# Shaping a minibinder for biotin carboxyl carrier protein

The target is the biotin carboxyl carrier protein of bacterial acetyl-CoA carboxylase, which shuttles biotin between the enzyme's active sites.

Target sequence: MRTSKIRALIRLVEDSGIEELEVTSWGRKVSIRKKAAGSNNNGHNPQVASKMPDKSIETAVIVSSSTPVGQSPEQPAAAPPVNKPAPRKENLQEIKSPMVGTFYRAPAPDARPFVEVGEKVSRGQVVCIIEAMKLMNEIESEFDGRVAEILVQNAQPVQFGQPLILIEPL

Starting binder, a 68-residue minibinder: SSERFRRFIRLLRRMLRIFRRIARILIGEDLIRRYRMSMYAYEEDGKHVFEFRLRNRNEDYLIRLRAR

In silico complex, binder last:
């Protein structure tokens, strides 16, 4: 892994709310931990703590910076504005998968589905499960409404952000 | 329970944003779609840990994030 990539990962850890990042590839491991100030570019496990003088380094991290507000640079000079949505489904609200996994309509093979087309649902009501590796993640509706359509068949894989269920608002 | 689940979803969305930034650094934005992704989440010492895997025929990245 190139040094420029490692530096970018270090900055990412410093700027985010994660405590530790570990990347493993080709039997090599890069581990970046936020508390190990003075971070390093050793791309191998385990991270050898260099002799950091840890006298009073728990100086509170001072977030005295402005977070620059990034504007979406969405101004094409040629201005090819394709602004003609065909909003047949814009009156419907989508419940999207928050993760990659397998879509299930019921909590068990012989159980009733959580919801069916035409059924009323409330915010917070469980509508499906996404199984990701070893966890069954219950997905709740973010909307009050009625199930207009279920877009994915039971036991089918889904991607992050894939629409699962359409809700017609009341 | 509904609040606990919503809290988890907010955390997961934040971790997925971080994960995508990591994937851009490692692989590049245009190539992410050529990888299969899977995710595993668990708690360790009271902290949430997220493991994301990016695989294709030639590469296998395991990306582990620890959050609160």
């Amino acid at each position: 892994m190139r040094t420029s990539k490692i530096r970018a990962l270090i900055r990412l850890v410093e700027d985010s709310g994660i405590e530790e990042l570990e990347v493993t590839s080709w039997g090599r491991k890069v581990s970046i931990r936020k508390k190990a100030a003075g971070s390093n570019n050793n791309g191998h496990n385990p991270q050898v703590a260099s002799k950091m003088p840890d006298k009073s380094i728990e100086t509170a991290v001072i977030v005295s910076s402005s977070t620059p507000v990034g504007q979406s640079p969405e101004q094409p000079a040629a201005a090819p504005p394709v602004n003609k949505p065909a909003p047949r489904k814009e009156n419907l609200q989508e419940i999207k998968s928050p993760m990659v996994g397998t879509f299930y309509r019921a909590p068990a093979p012989d159980a009733r589905p959580f919801v069916e087309v035409g059924e009323k649902v409330s915010r917070g009501q469980v509508v499906c499960i996404i199984e990701a590796m070893k966890l069954m993640n219950e997905i709740e509706s973010e909307f009050d409404g009625r199930v207009a359509e279920i877009l994915v068949q039971n036991a089918q894989p889904v991607q992050f952000g894939q629409p699962l269920i359409l809700i017609e608002p009341l | 329970s509904s609040e606990r689940f919503r809290r988890f979803i907010r955390l997961l969305r934040r971790m997925l944003r971080i994960f995508r930034r990591i994937a851009r650094i490692l692989i590049g934005e245009d190539l992410i779609r050529r990888y299969r992704m899977s995710m595993y989440a668990y708690e360790e010492d009271g902290k949430h840990v997220f493991e994301f895997r990016l695989r294709n025929r030639n590469e296998d990245y395991l990306i582990r994030l620890r959050a609160r």

The starting site includes a target helix bearing Leu9 and Leu12, the strand from Glu19 to Ser25, and a patch around Pro98 and Met133. The binder meets it mainly with its first helix and third strand. All structures and binding effects here are computed rather than measured, and may be mistaken.

Each mutant is built on the current lead and compared with it. Replacements always refer to the binder.

## 1. M15L/I25W/Y42M

Problem: Binder Met15 touches target Ile18, Ile25 rests against target Lys5, Ala8 and Leu9, and Tyr42 has no steady contact. How does M15L/I25W/Y42M fare?

Solution: It is strongly disfavored by the calculation, which finds no reliable binding arrangement. Tryptophan may be too bulky against the target helix, though the other replacements could share the blame.

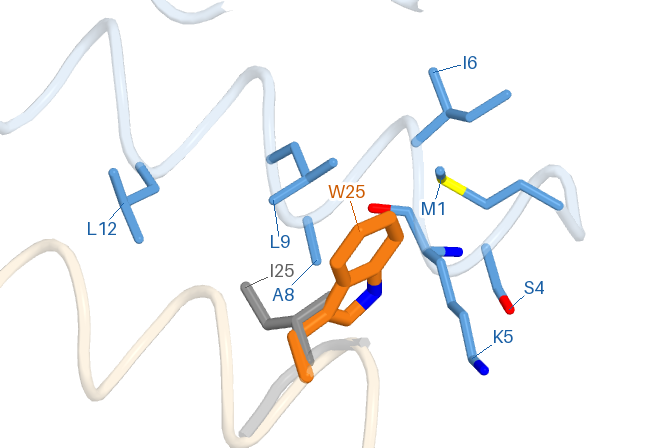
I25W, overlaid on the earlier pose near target Lys5, Ala8 and Leu9, with the old side chain gray, the new one orange and target residues blue. Throughout, dashed lines are the polar contacts of just the one model drawn; some don't hold up in repeat predictions, and the text doesn't count them.

## 2. F5N/L16Y/R68Q

Problem: Binder Leu16 grazes target Pro98, while Phe5 and Arg68 hold no steady contacts. What does F5N/L16Y/R68Q do?

Solution: Predicted binding is improved, and this becomes the current lead. The binder shifts, Tyr16 meets target Leu135, and Gln68 brushes target Gly17 and Glu19. Tyrosine's longer reach toward a hydrophobic side chain may help.

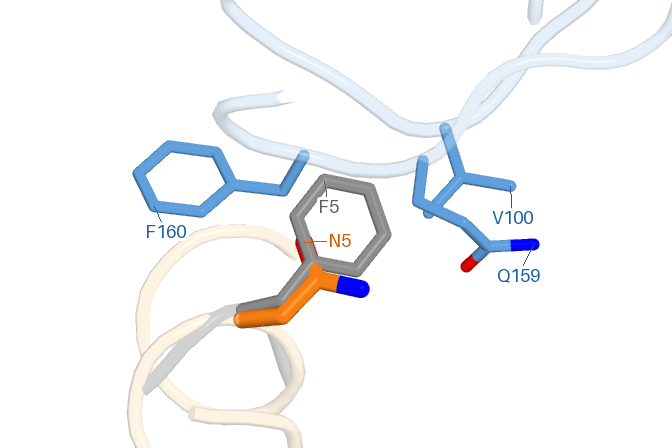
F5N near target Val100, Gln159 and Phe160, with the old binder overlaid on the new pose.

## 3. Y35E/R36L/K47R

Problem: Binder Lys47 forms a salt bridge with target Glu19, while Tyr35 and Arg36 lack steady partners. Does Y35E/R36L/K47R matter?

Solution: Predicted binding is essentially unchanged, so the lead stays. Arginine keeps the positive charge and the bridge. In a shifted pose, binder Glu59 and Asp60 gain hydrogen bonds to target Ser25, without net benefit.

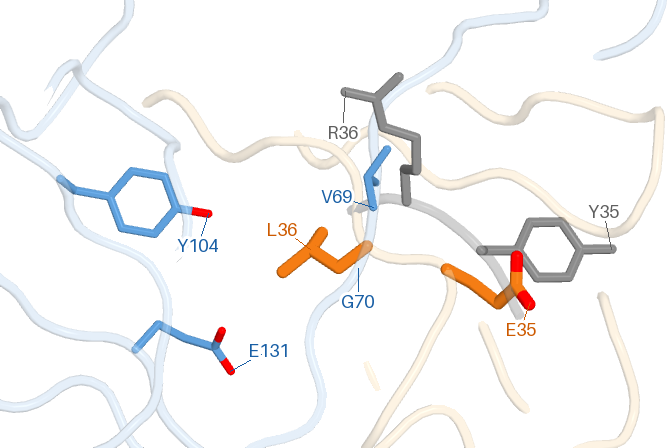
R36L and Y35E with target Val69, Gly70, Tyr104 and Glu131, the old binder overlaid on the new pose.

## 4. R4Y/L26M/R64L

Problem: Binder Leu26 touches target Met1, Lys5 and Val23. Arg64 binds target Glu22 through both backbone and charge, and Arg4 has no steady partner. What follows from R4Y/L26M/R64L?

Solution: The mutant is predicted to bind worse. The pose moves, and Met26 loses target Met1. Leu64 keeps the backbone hydrogen bond but cannot form the salt bridge, a plausible cost beside an acidic strand.

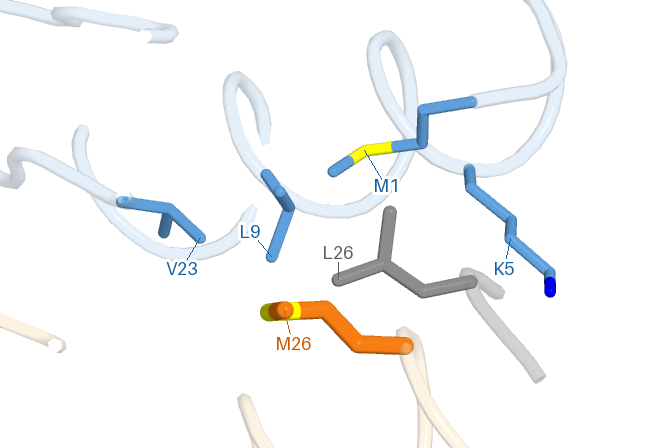
L26M with target Met1, Lys5, Leu9 and Val23.

## 5. R33K/L62M/L65F

Problem: Binder Leu65 lies against target Leu21, Leu62 pairs its backbone with target Thr24, and Arg33 makes no lasting contact. How does R33K/L62M/L65F compare?

Solution: It is inferior by the score. Met62 preserves the pairing and Phe65 adds target Ile18, but the binder shifts and its Arg66 stops nestling against target Glu20. The larger ring may nudge the strands out of their fit.

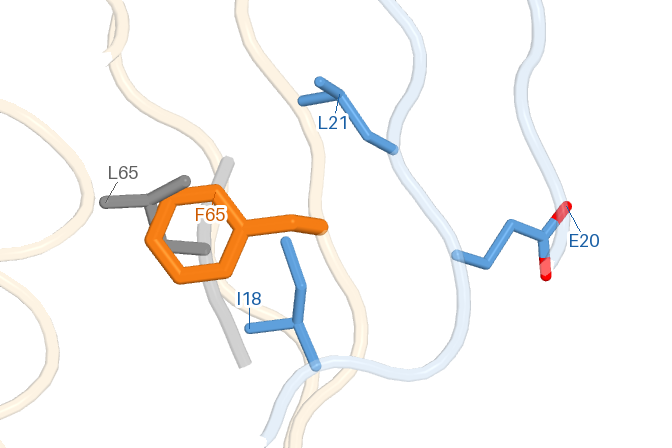
L65F with target Ile18, Glu20 and Leu21.

## 6. L12Q/I22V/A67P

Problem: Binder Ile22 contacts target Leu9, Leu12 and Leu21, while binder Leu12 and Ala67 now have no steady partners. What comes of L12Q/I22V/A67P?

Solution: The calculation favors it, making it the current lead. In a shifted pose, Gln12 lies against target Val100 and Met133 and hydrogen-bonds to the Val100 backbone, which leucine's side chain cannot do. Val22 keeps its partners, and binder Phe8 and Met39 reach target Val100 and Met99, respectively. Firmer anchoring on this patch probably outweighs the lost salt bridge from binder Lys47.

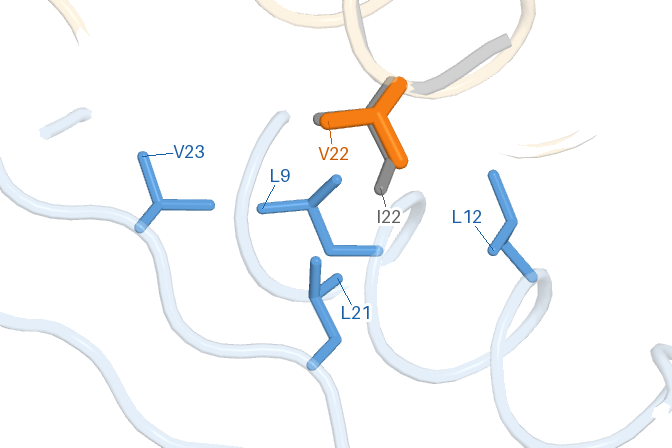
I22V with target Leu9, Leu12, Leu21 and Val23.

## 7. M37I/Y61W/L62T

Problem: Binder Met37 touches target Leu135, Tyr61 touches target Ser25, and Leu62 pairs with target Thr24. Does M37I/Y61W/L62T make a difference?

Solution: The two designs are about level by the score, and the lead stands. Ile37 keeps its partner, Trp61 adds target Val23, and binder Lys47 regains its bridge. Thr62 still pairs, as expected for a bond made by the backbone.

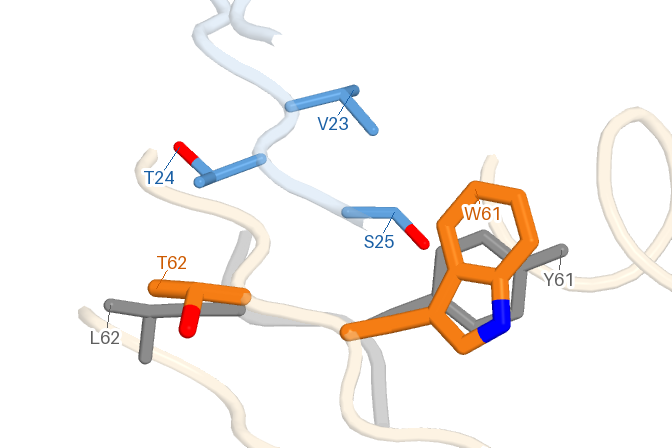
L62T and Y61W along target Val23, Thr24 and Ser25.

## 8. I9R/M15K/S38Y

Problem: Binder Ile9 contacts target Val100, Met15 contacts target Ile18, and Ser38 skims target Asn137. What is the effect of I9R/M15K/S38Y?

Solution: These replacements are predicted to destabilize the complex. Arg9 and Lys15 keep the same partners, but placing charges against hydrophobic side chains is probably costly. Binder Leu65 also loses target Leu21, and Gln68 loses its backbone bond to target Gly17.

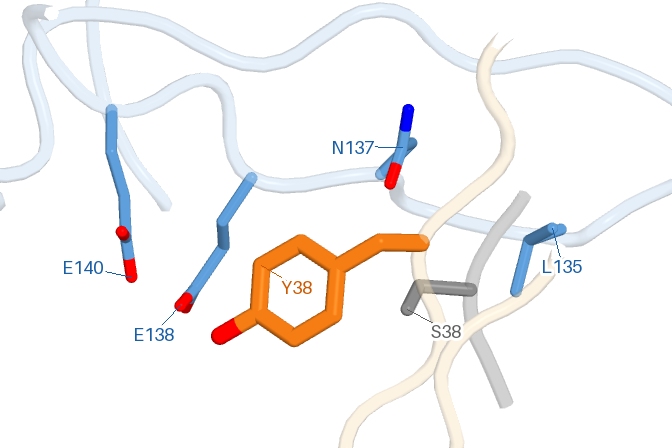
S38Y with target Leu135, Asn137, Glu138 and Glu140.

## 9. Q12L/R21Q/D60T

Problem: Binder Gln12 hydrogen-bonds to target Val100, Arg21 leans on target Leu12, and Asp60 grazes target Thr24 and Ser25. Where does Q12L/R21Q/D60T land?

Solution: Predicted binding is reduced. The restored leucine only brushes target Pro98, the pose shifts, and binder Phe8 leaves target Val100 and Phe160. Gln21 and Thr60 keep the old partners, which suggests, without proving, that the hydrogen bond from position 12 matters.

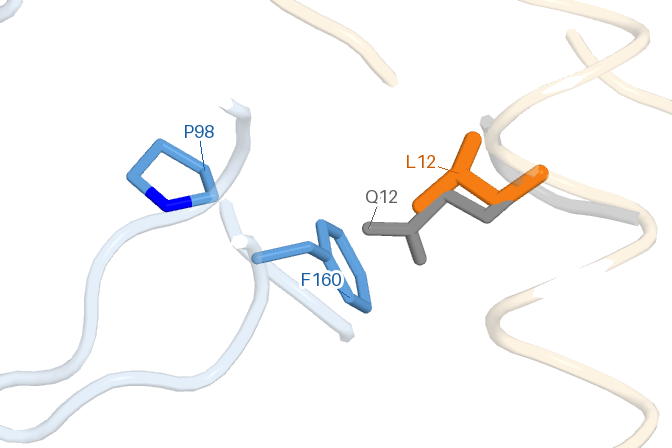
Q12L near target Pro98 and Phe160, with the old binder overlaid on the new pose.

## 10. F8N/E43T/Y61V

Problem: Binder Phe8 spans target Val100 and Phe160, Glu43 also touches Phe160, and Tyr61 covers target Ser25. What happens with F8N/E43T/Y61V?

Solution: The calculation disfavors this mutant. Neither Asn8 nor Thr43 holds target Phe160, Val61 only skims the strand, and binder Ile63 loses target Val23. The smaller side chains likely leave too much surface uncovered.

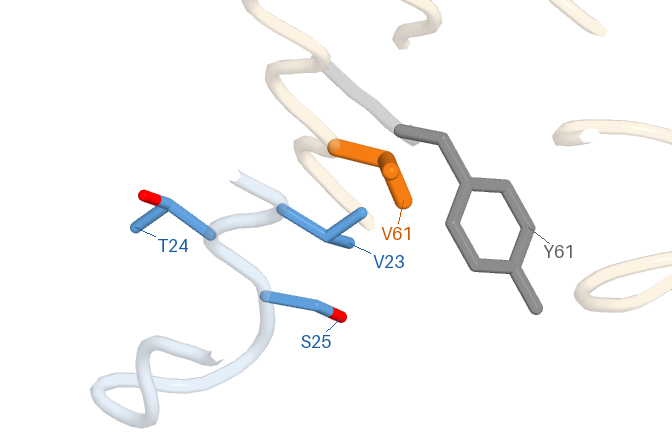
Y61V beside target Val23, Thr24 and Ser25.

## 11. M37I/Y42R/N58H

Problem: Binder Met37 sits on target Leu135, while Tyr42 and Asn58 lightly touch target Phe160 and Trp26, respectively. How does M37I/Y42R/N58H perform?

Solution: It is predicted to bind better and becomes the current lead. Ile37 keeps Leu135, Arg42 approaches target Glu142, and binder Tyr40 gains a hydrogen bond to the target Glu140 backbone. That bond and the charge match may help. M37I also appeared in the neutral mutant 7, so it has no clear claim to the gain.

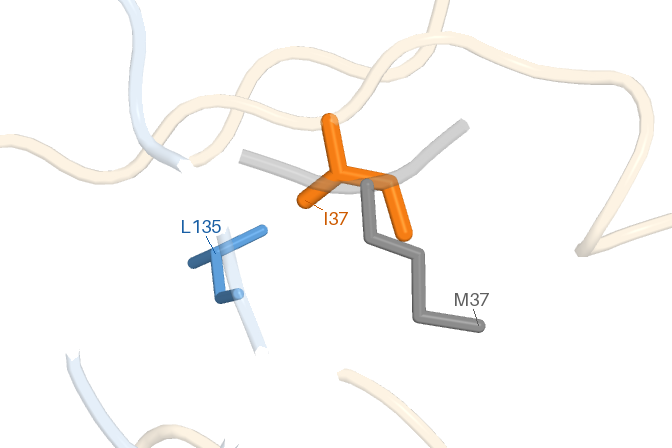
M37I against target Leu135.

## 12. F8M/M39F/I63V

Problem: Binder Phe8 now contacts target Met99, Val100 and Phe160. Met39 touches target Met99 and Met133, and Ile63 touches target Val23. What does F8M/M39F/I63V bring?

Solution: Predicted binding is reduced. Met8 loses Met99, Phe39 loses Met133, and Val63 only grazes the strand. All remain hydrophobic, so shape seems to matter as well as greasiness.

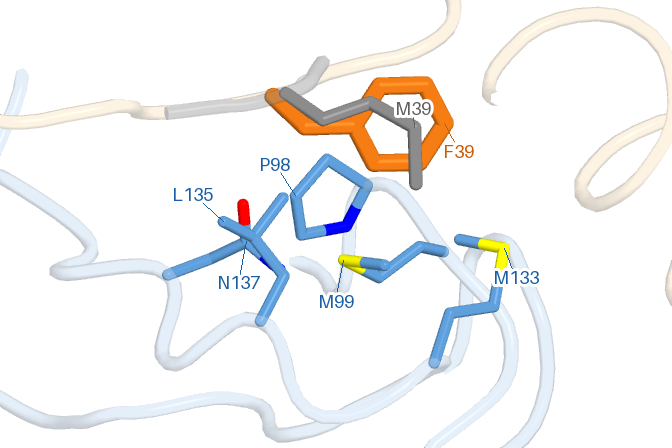
M39F among target Pro98, Met99, Met133, Leu135 and Asn137.

## 13. F8V/R13Y/R55E

Problem: Binder Phe8 covers target Met99, Val100 and Phe160, Arg13 lies along target Met133, and Arg55 forms a salt bridge with target Glu140. What about F8V/R13Y/R55E?

Solution: This mutant is far inferior by the score. The binder shifts, Val8 and Glu55 have no steady contacts, Tyr13 meets target Pro157, and binder Gln12 loses its hydrogen bond. A lost ring and a negative charge repelled by Glu140 could both contribute.

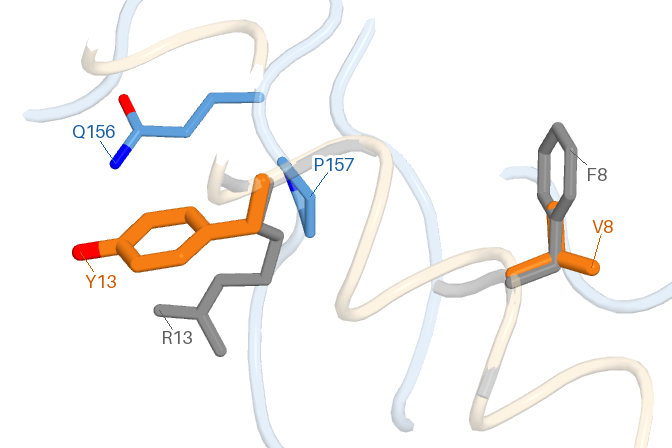
R13Y and F8V with target Gln156 and Pro157, the old binder overlaid on the new pose.

## 14. F8L/I37L/K47S

Problem: Binder Phe8 occupies the same patch, Ile37 contacts target Leu135, and Lys47 just reaches target Glu19. How does F8L/I37L/K47S turn out?

Solution: It is predicted to bind much worse. Leu37 retains its partner and Ser47 gives up only a faint contact. Leu8 holds Phe160 but loses Met99 and Val100, making the missing ring the likeliest cause.

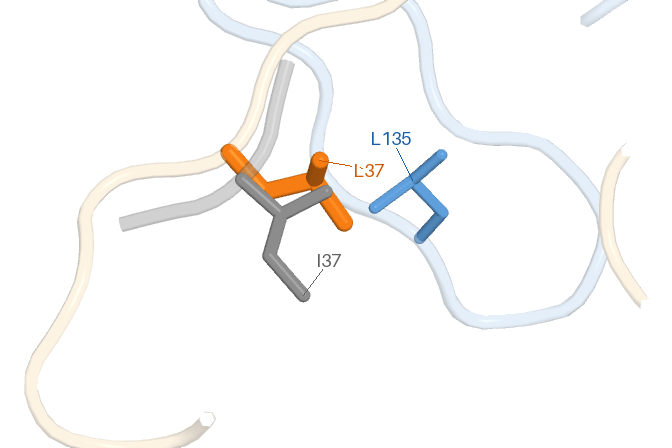
I37L against target Leu135.

## 15. F8A/I18V/N56S

Problem: Binder Ile18 touches target Ser16 and Ile18, Phe8 sits between target Met99, Val100 and Phe160, and Asn56 has no steady partner. What results from F8A/I18V/N56S?

Solution: Predicted binding is sharply reduced. Ala8 scarcely reaches Val100, Val18 loses Ser16, and binder Asn5, Tyr40 and Glu43 all lose contacts. A gap at position 8 may loosen the whole neighborhood.

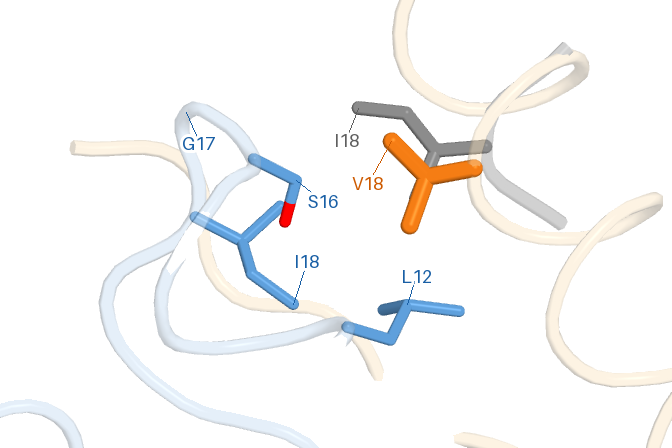
I18V with target Leu12, Ser16, Gly17 and Ile18.

## 16. N5Y/R21K/A41I

Problem: Binder Asn5 touches target Gln159, and Arg21 touches target Leu12. Ala41 pairs its backbone with target Pro98 and contacts Phe160. What does N5Y/R21K/A41I change?

Solution: It is predicted to destabilize the complex greatly. Yet Tyr5 adds target Val100 and Ile41 adds packing with target Pro98 and Met99, while binder Tyr40 loses its hydrogen bond. Crowding is possible, but the contacts do not explain so large a drop.

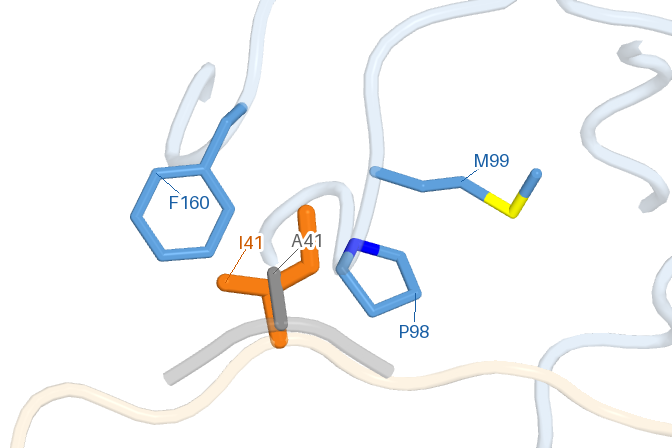
A41I with target Pro98, Met99 and Phe160.

## 17. Y40W/P67M/Q68I

Problem: Binder Tyr40 touches target Pro98 and hydrogen-bonds to target Glu140. Pro67 skims target Gly17 to Glu19, and Gln68 pairs with Gly17 while touching Ile18, Glu19 and Lys34. How does Y40W/P67M/Q68I compare?

Solution: It is disfavored by the calculation. Trp40 keeps Pro98 but, lacking tyrosine's hydroxyl, loses the hydrogen bond. Ile68 retains only Glu19. Both polar anchors are gone, which probably accounts for the decline.

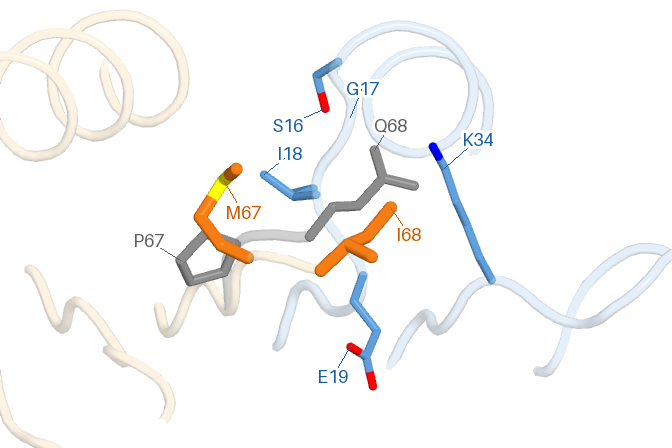
Q68I and P67M with target Ser16, Gly17, Ile18, Glu19 and Lys34.

## What the target wants

The best design is mutant 11, which carries F5N/L16Y/R68Q, L12Q/I22V/A67P and M37I/Y42R/N58H. It is predicted to bind far better than the start, with a confidently modelled interface.

Final binder: SSERNRRFIRLQRRMYRIFRRVARILIGEDLIRRYRISMYAREEDGKHVFEFRLRNRHEDYLIRLRPQ

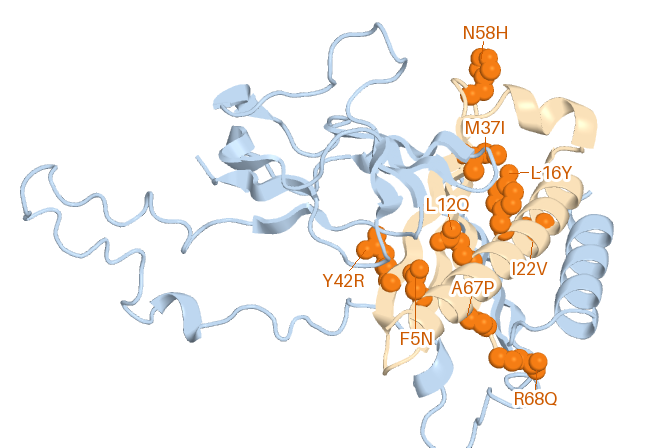
The final complex, with the target pale blue, the binder pale orange and side chains that differ from the start as orange spheres.

Because replacements came in groups, preferences at single positions are inferences. On the patch formed by target Met99, Val100, Met133 and Phe160, the predictions favor phenylalanine at binder position 8: every mutant replacing it fares worse. They also favor glutamine at 12 to bond with the Val100 backbone, a hydrophobic residue at 9, methionine at 39 and a small residue at 41. Tyrosine at 40 and arginine at 55 suit target Glu140.

Along the target's helix and adjoining strand, the predictions favor medium-sized hydrophobic side chains at binder positions 15, 18, 22, 25, 26, 63 and 65. Backbone pairing runs through binder positions 62, 64, 66 and 68, with arginines at 64 and 66 meeting target Glu22 and Glu20, and glutamine at the end.

They disfavor charges against hydrophobic partners, lost charge pairs with target Glu22 or Glu140, and extra bulk at binder positions 25, 41 and 65, even where that bulk adds contacts.